Target: ketosteroid isomerase-like protein from Amycolatopsis

Target sequence: MTANLEIDLENPDLTADPEIQNEVFMRAFNSGDGNIFNRLYREDAISNLSGGPLRGEERKQFIVDFIAKKPHLKSTVRSAWVAGDVSLVIVDFDLEVETEPGKRVTLHGSCTDVMRRGDDGKWAMVIDRPIADDMPQA

Starting nanobody, numbered sequentially rather than by an antibody scheme: QVQLQESGGGLVQAGGSLRLSCAASGSTISEYPVGWYRQAPGKQREFVAISKRRGTKYAGSVKGRFTISRDNAKNTVYLQMNSLEPEDTAVYYCNVATFVGPYWGQGTQVTVSA

Here is the predicted structure of the unmutated complex.
Amino acid sequence: MTANLEIDLENPDLTADPEIQNEVFMRAFNSGDGNIFNRLYREDAISNLSGGPLRGEERKQFIVDFIAKKPHLKSTVRSAWVAGDVSLVIVDFDLEVETEPGKRVTLHGSCTDVMRRGDDGKWAMVIDRPIADDMPQA
Amino acid sequence: QVQLQESGGGLVQAGGSLRLSCAASGSTISEYPVGWYRQAPGKQREFVAISKRRGTKYAGSVKGRFTISRDNAKNTVYLQMNSLEPEDTAVYYCNVATFVGPYWGQGTQVTVSA
């Protein structure tokens, strides 16, 4: 039911609705522009992408470099909870990523995402922690 | 980010045993799939064993002889290799799968003499 959702990626709002959150996340991720994707995140956000937390400028630059390789993400909401200004969502994902020039593989896994409503009423990512189920497959 | 260092390789007679270690630094690997692969001279790298959240899996050629295990307090994954055969001779690599890609160690040589 989100196929026709109008999304403003310039000034994004993840909202409290996990299906809208998931759709916004996928569109920003699949835009191929890490600066667009980084707009989903709070300034104090922590991304646990490669075994430890990334923060601040290091996190932003890491994401820019990764998204520039044009990965493709498909995700589905597994579970979601909202308590006041905080949301926790678990998604199952399939990620197609380039591991070497000209070689793409698919990674399956789940991600725990924590979002927070800010003073402007908009929701943004504050913690994410993707975990692979297995080695990537060709 | 994560760096992997294999150790424990060496020369052993057929029928012998070795225990390989894969020590991780820079990041905790306890929640990620970690696998062992090997590459003999002139051959492609091949799967040996993997430890993942839903259990372990082994290549058919090593099942029953090799055992993968973890020591999360030491951030280390092990490969216990028993009943070694000359065909097990290879460089053994560990590999961790993260969201942003796989990370490989530099490898440790295992040589099994007849």
């Amino acid at each position: 039911m989100t196929a026709n959702l109008e999304i403003d990626l310039e000034n994004p709002d993840l909202t409290a609705d996990p299906e809208i959150q998931n759709e916004v996340f996928m569109r920003a991720f699949n835009s191929g522009d890490g600066n667009i994707f980084n707009r989903l995140y709070r300034e104090d956000a922590i991304s646990n992408l490669s075994g430890g937390p990334l923060r601040g400028e290091e996190r932003k630059q890491f994401i820019v470099d990764f998204i520039a390789k044009k990965p493709h993400l498909k995700s589905t909401v597994r579970s979601a909870w909202v308590a006041g200004d905080v949301s926790l969502v678990i998604v199952d994902f399939d990620l197609e990523v380039e591991t070497e020039p000209g070689k793409r593989v698919t990674l399956h896994g789940s991600c725990t995402d924590v979002m927070r409503r800010g003073d402007d009423g908009k929701w943004a990512m504050v913690i994410d922690r993707p975990i692979a189920d297995d080695m990537p497959q060709a | 980010q994560v760096q992997l260092q294999e150790s424990g390789g060496g020369l052993v007679q057929a029928g012998g045993s070795l225990r390989l270690s894969c020590a991780a630094s820079g990041s905790t690997i306890s929640e990620y799939p970690v696998g062992w692969y090997r590459q003999a001279p002139g051959k492609q790298r091949e799967f040996v064993a993997i430890s993942k959240r839903r259990g372990t899996k082994y290549a058919g050629s090593v099942k029953g002889r090799f055992t993968i295990s973890r020591d999360n307090a030491k951030n280390t994954v092990y490969l216990q290799m028993n009943s070694l055969e000359p065909e097990d001779t290879a460089v053994y690599y560990c590999n961790v799968a993260t969201f942003v890609g796989p990370y490989w160690g530099q490898g440790t040589q295992v040589t099994v003499s007849a």

All structures and binding effects described here were computed, not measured.

## Mutant 1: Ser27Thr

Binder Ser27, in CDR1, hydrogen-bonded to the backbone of target Ser50 and packed against Gly51. The predicted consequence of Ser27Thr was greatly weakened binding. No reliable pose emerged, perhaps because threonine's extra methyl group did not fit so close to the target's loop.

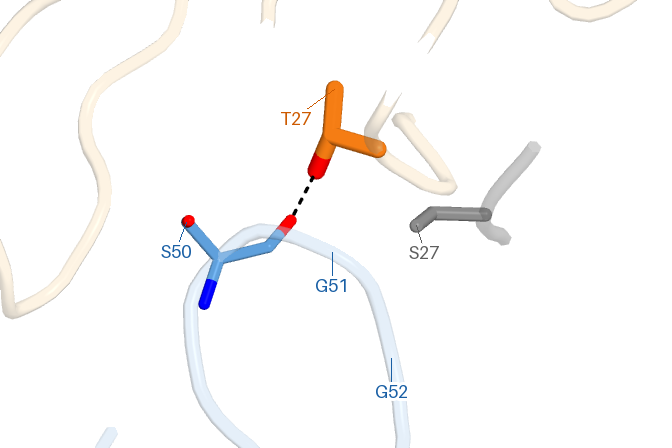
Ser27Thr beside target Ser50, Gly51 and Gly52, with the old side chain gray, the new one orange and target residues blue. Dashes in these pictures mark polar contacts in a single prediction; some don't hold up in repeat predictions, and the text doesn't count them.

## Mutant 2: Tyr32Ile/Val100Ser

Binder Tyr32 (CDR1) lay against target Gly51 and Ile131, and Val100 (CDR3) against Leu49, Ser50, Phe62 and Phe66. This mutant was predicted to bind better and became the incumbent. Ile32 kept only the Ile131 contact. Ser100 still met both phenylalanines and added hydrogen bonds to the backbone of target Leu49 and Ser50. These plausibly helped, though the substitutions were not separated here.

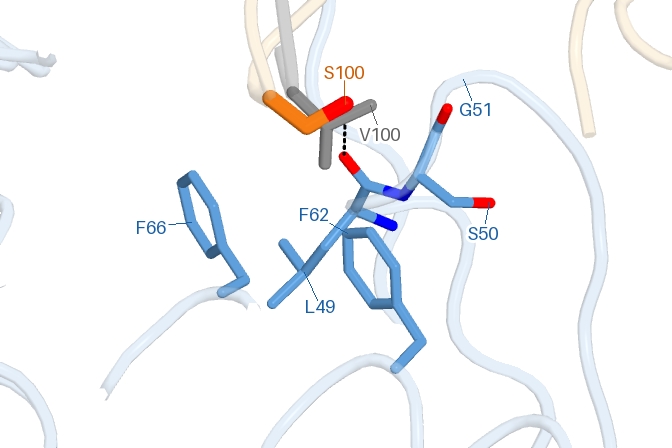
Val100Ser with target Leu49, Ser50, Gly51, Phe62 and Phe66.

## Mutant 3: Glu31Ile/Ile50Trp/Phe99Tyr

Binder Glu31 (CDR1) formed a salt bridge with target Arg129, and Ile50 (CDR2) touched Met135. Phe99 (CDR3) occupied a hydrophobic pocket of target Phe29, Leu49, Phe66, Leu73, Phe93, Leu95 and Pro130. Swapped into the incumbent, these substitutions severely impaired predicted binding. The complex could not be modelled with confidence. The lost charge pair, the bulky tryptophan or a hydroxyl buried among nonpolar groups could each have been responsible.

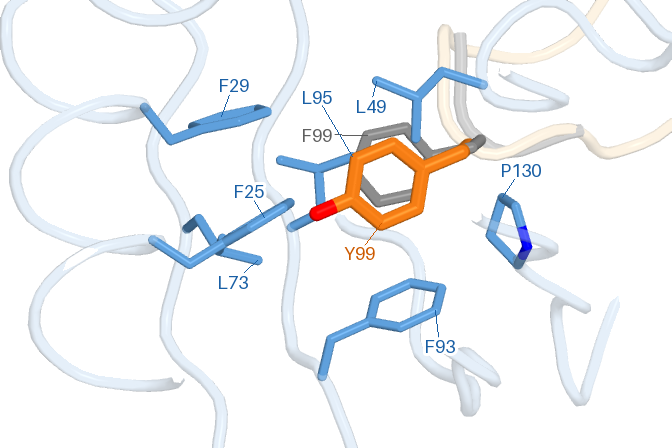
Phe99Tyr among target Phe25, Phe29, Leu49, Leu73, Phe93, Leu95 and Pro130.

## Mutant 4: Thr28Ala/Gly35Arg/Arg53Lys

In the binder's CDR1, Thr28 grazed target Gly51 and Arg129, and Gly35 grazed Met135. CDR2's Arg53 paired with target Asp133. The consequence was far weaker computed binding, with no dependable pose. Fitting arginine into a glycine's space seemed the likeliest problem, but it was not tested alone.

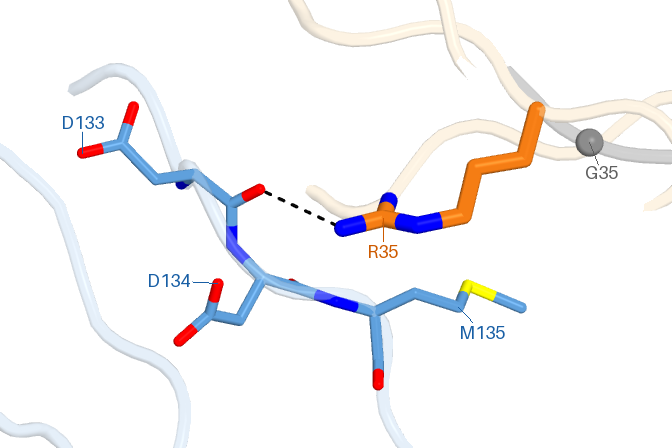
Gly35Arg near target Asp133, Asp134 and Met135.

## Mutant 5: Ile32Tyr/Arg54Asn/Thr98Ile

Binder Ile32 touched target Ile131, Thr98 (CDR3) touched Gly51, and Arg54 (CDR2) had no lasting partner. This mutant bound better in the prediction and took over as the incumbent. The restored Tyr32 packed against target Gly51 and Ile131 and hydrogen-bonded to the Gly51 backbone. Ile98 covered Ser50 as well as Gly51, while Asn54 made no stable contact. A closer fit to this target loop may have outweighed the loss of hydrogen bonds from binder Ser100 and Tyr103 to Ser50.

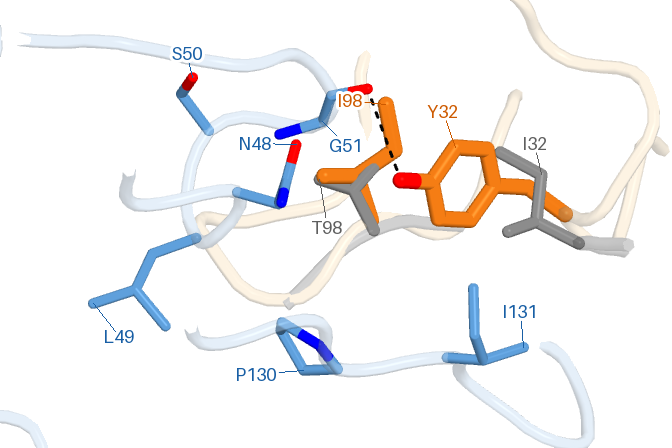
Thr98Ile and Ile32Tyr with target Asn48, Leu49, Ser50, Gly51, Pro130 and Ile131.

## Mutant 6: Lys52Tyr/Asn95Ile

Binder Lys52 (CDR2) made a salt bridge with target Asp134, and Asn95 (CDR3) rested on Met135. Placed in the incumbent, the pair left predicted binding about the same and was not kept. Tyr52 hydrogen-bonded to Asp134, and Ile95 reached target Pro136 as well as Met135. The added packing may have offset the lost charge pair.

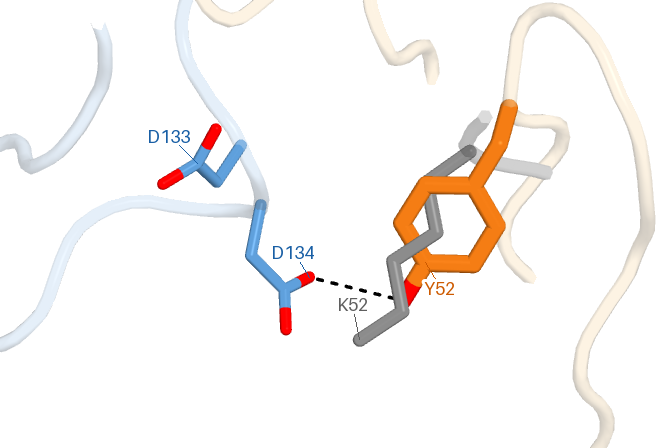
Lys52Tyr beside target Asp133 and Asp134.

## Mutant 7: Ser100Val

Binder Ser100 hydrogen-bonded to the backbone of target Leu49 and touched Phe62 and Phe66. Reverting it weakened predicted binding, so serine stayed. Valine packed against the same residues but made no hydrogen bonds. This suggested that anchoring to the target's backbone mattered more here than hydrophobic surface, consistent with mutant 2.

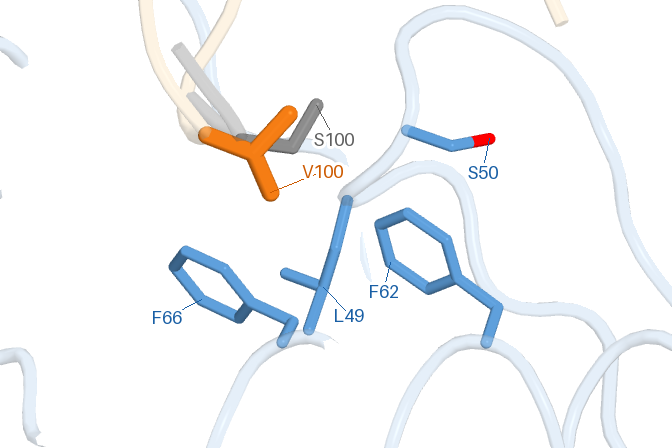
Ser100Val with target Leu49, Ser50, Phe62 and Phe66.

## Mutant 8: Tyr103Pro

Binder Tyr103, at the end of CDR3, only brushed target Ser50. The proline mutant was expected to bind better and became the incumbent. Pro103 itself made just a glancing contact with target Thr99. Elsewhere, binder Arg45 and Lys57 gained salt bridges to target Glu100 and Asp134, respectively, and Pro33 reached Met135, while Phe99 lost Leu73. The benefit was probably indirect, with proline restraining CDR3 and adjusting how the nanobody sat.

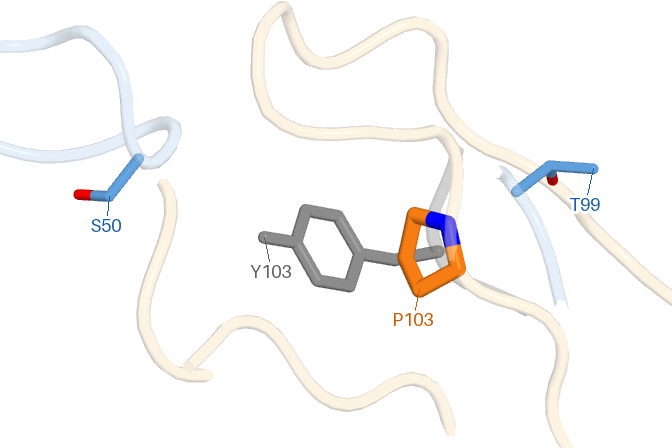
Tyr103Pro with target Ser50 and Thr99.

## Mutant 9: Ala97His/Pro102Tyr

In CDR3, binder Ala97 touched target Met135. Pro102 packed against target Thr99, Val105, Leu107 and Pro136, and its backbone hydrogen-bonded to Thr99. Introduced into the incumbent, these substitutions sharply reduced predicted binding. No credible pose remained, and either larger ring could have crowded the interface.

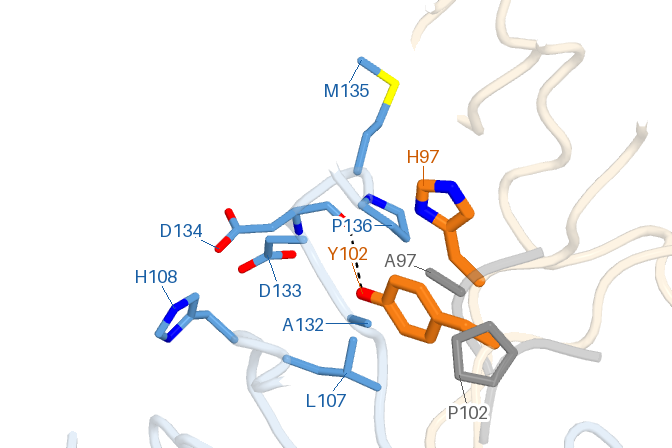
Pro102Tyr and Ala97His near target Leu107, His108 and Ala132 through Pro136.

## Mutant 10: Pro102Lys

This substitution changed binder Pro102 alone, on its largely nonpolar patch of target Thr99, Val105, Leu107 and Pro136. The modelled consequence was weaker binding. Lys102 retained only a faint contact with Thr99, and binder Arg45 lost its salt bridge to target Glu100. The patch appeared to prefer a compact, rigid ring, which would also fit mutant 9.

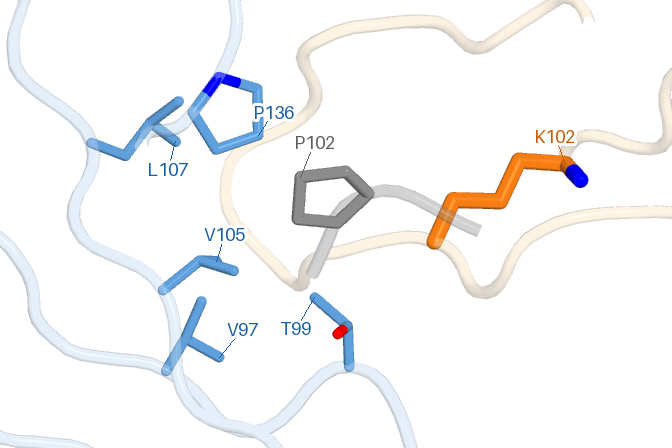
Pro102Lys with target Val97, Thr99, Val105, Leu107 and Pro136.

## Mutant 11: Ala97Leu

Binder Ala97 presented its methyl group to target Met135. The leucine mutant was predicted to bind worse. Leu97 touched both Asp134 and Met135, but binder Pro33 lost contact with them, and Ser27 left target Gly51. The larger side chain apparently pushed CDR1 away.

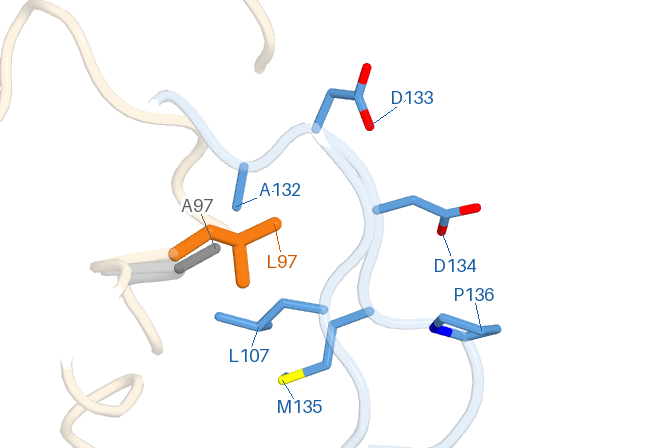
Ala97Leu with target Leu107 and Ala132 through Pro136.

## Mutant 12: Ala97Arg

The same binder alanine, beside target Met135, was replaced by a long, charged residue. In the incumbent, Ala97Arg greatly impaired computed binding. Arg97 touched target Asp134 without forming a salt bridge and lost Met135, while binder Lys57 lost its own bridge to Asp134. Like the histidine and leucine mutants, this pointed to a site with little spare room.

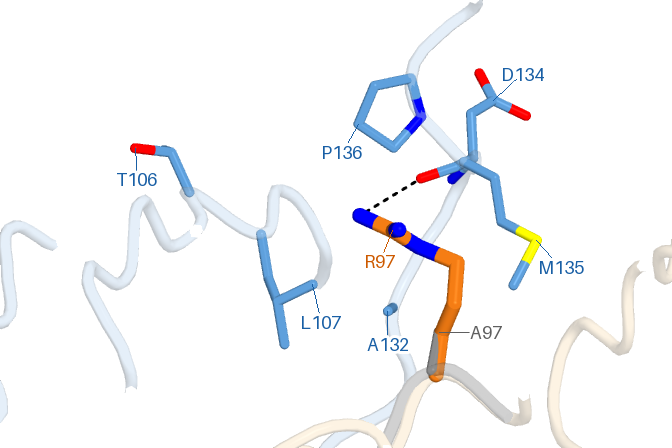
Ala97Arg with target Thr106, Leu107, Ala132, Asp134, Met135 and Pro136.

## Mutant 13: Gly26Ala/Asn95Thr

Binder Gly26 (CDR1) skimmed target Gly51 and Gly52, and Asn95 lay against Met135. The predicted consequence was essentially preserved binding, and the incumbent stood. Ala26 had no persistent contact, and Thr95 only just reached Met135. Both positions seemed tolerant of modest changes.

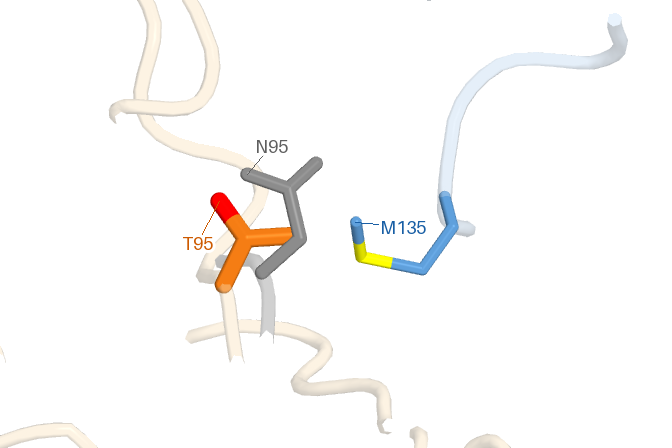
Asn95Thr beside target Met135.

## Mutant 14: Asn95Arg/Phe99Trp

Binder Asn95 touched target Met135, and Phe99 filled the hydrophobic pocket. This mutant bound worse in the model. Trp99 met the same pocket residues, and Arg95 kept Met135 while adding a hydrogen bond to target Thr99. However, the salt bridges from binder Arg45 and Lys57 disappeared. Extra bulk at either position may have shifted the nanobody.

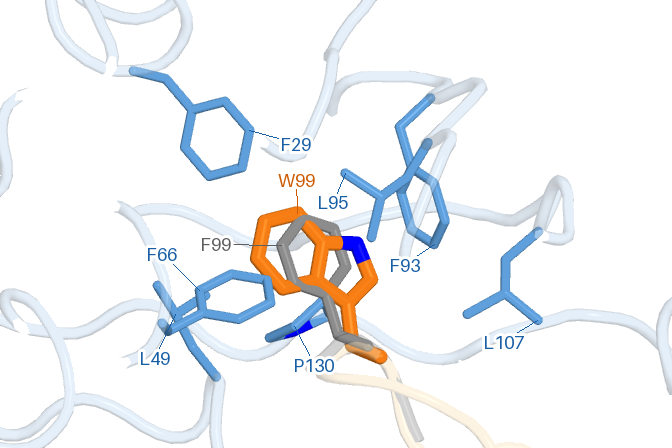
Phe99Trp among target Phe29, Leu49, Phe66, Phe93, Leu95, Leu107 and Pro130.

## Mutant 15: Val34Pro/Ser100Arg

Binder Val34 (CDR1) lightly touched target Met135, while Ser100 bonded to the Leu49 backbone beside Phe62 and Phe66. Swapped into the incumbent, the pair cut predicted binding drastically, leaving no trustworthy pose. Proline could have disrupted the binder's strand, or arginine could have been too large and charged for serine's niche.

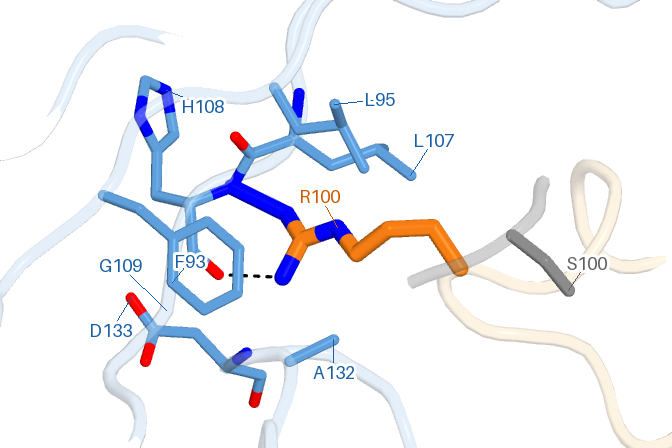
Ser100Arg with target Phe93, Leu95, Leu107, His108, Gly109, Ala132 and Asp133.

## Mutant 16: Pro33Tyr/Val96Phe

Binder Pro33 (CDR1) nestled against target Ala132, Asp134 and Met135, and Val96 (CDR3) had marginal contact with Met135. The consequence was much weaker predicted binding. The nanobody could not be placed reliably, possibly because one or both aromatic rings crowded the interface or the binder's own core.

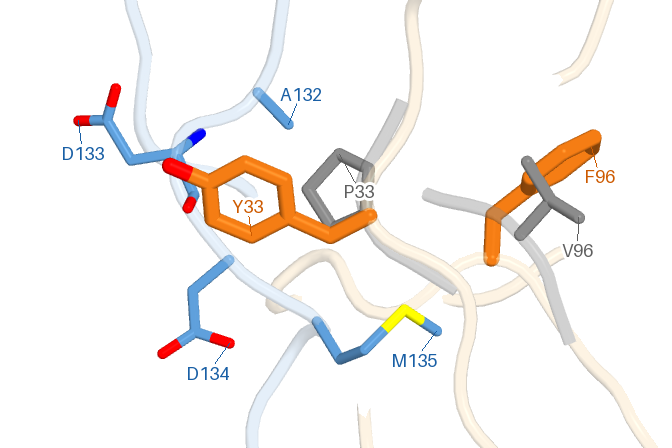
Pro33Tyr and Val96Phe, laid onto the incumbent's pose, near target Ala132 through Met135.

## Final design

Mutant 8 was the best overall, carrying Arg54Asn/Thr98Ile/Val100Ser/Tyr103Pro relative to the start. Its modelled interface was confident, and its predicted binding was far better than the starting nanobody's.

Final sequence: QVQLQESGGGLVQAGGSLRLSCAASGSTISEYPVGWYRQAPGKQREFVAISKRNGTKYAGSVKGRFTISRDNAKNTVYLQMNSLEPEDTAVYYCNVAIFSGPPWGQGTQVTVSA

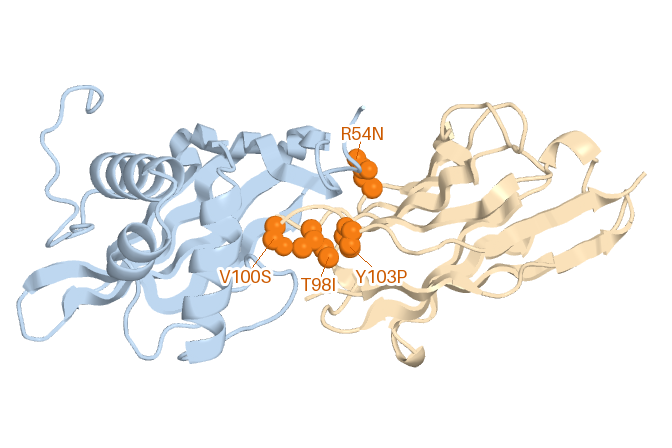
The final complex, with the target pale blue, the binder pale orange and side chains that differ from the start as orange spheres.

## What the predictions favored

The predictions favored a CDR3 with Phe99 in the target's hydrophobic pocket, a small, polar Ser100 bonded to the Leu49 backbone, and Pro102 against Val105, Leu107 and Pro136. Proline at binder position 103 helped, probably through loop shape. Binder Ser27, Tyr32 and Ile98 lined the target loop at Gly51, although the last two were never varied alone.

Around target Met135, compact binder residues were preferred, especially Ala97, next to Pro33. Charge pairs completed the modelled interface: binder Glu31 with target Arg129, Arg45 with Glu100, and Lys52 and Lys57 with Asp134.

Single substitutions argued against threonine at binder position 27, larger residues at 97, valine at 100 and lysine at 102. Mutants that replaced Phe99 or added bulk at 33, 35, 50 or 96 also fared poorly, but only combinations were tested, so those warnings were less certain.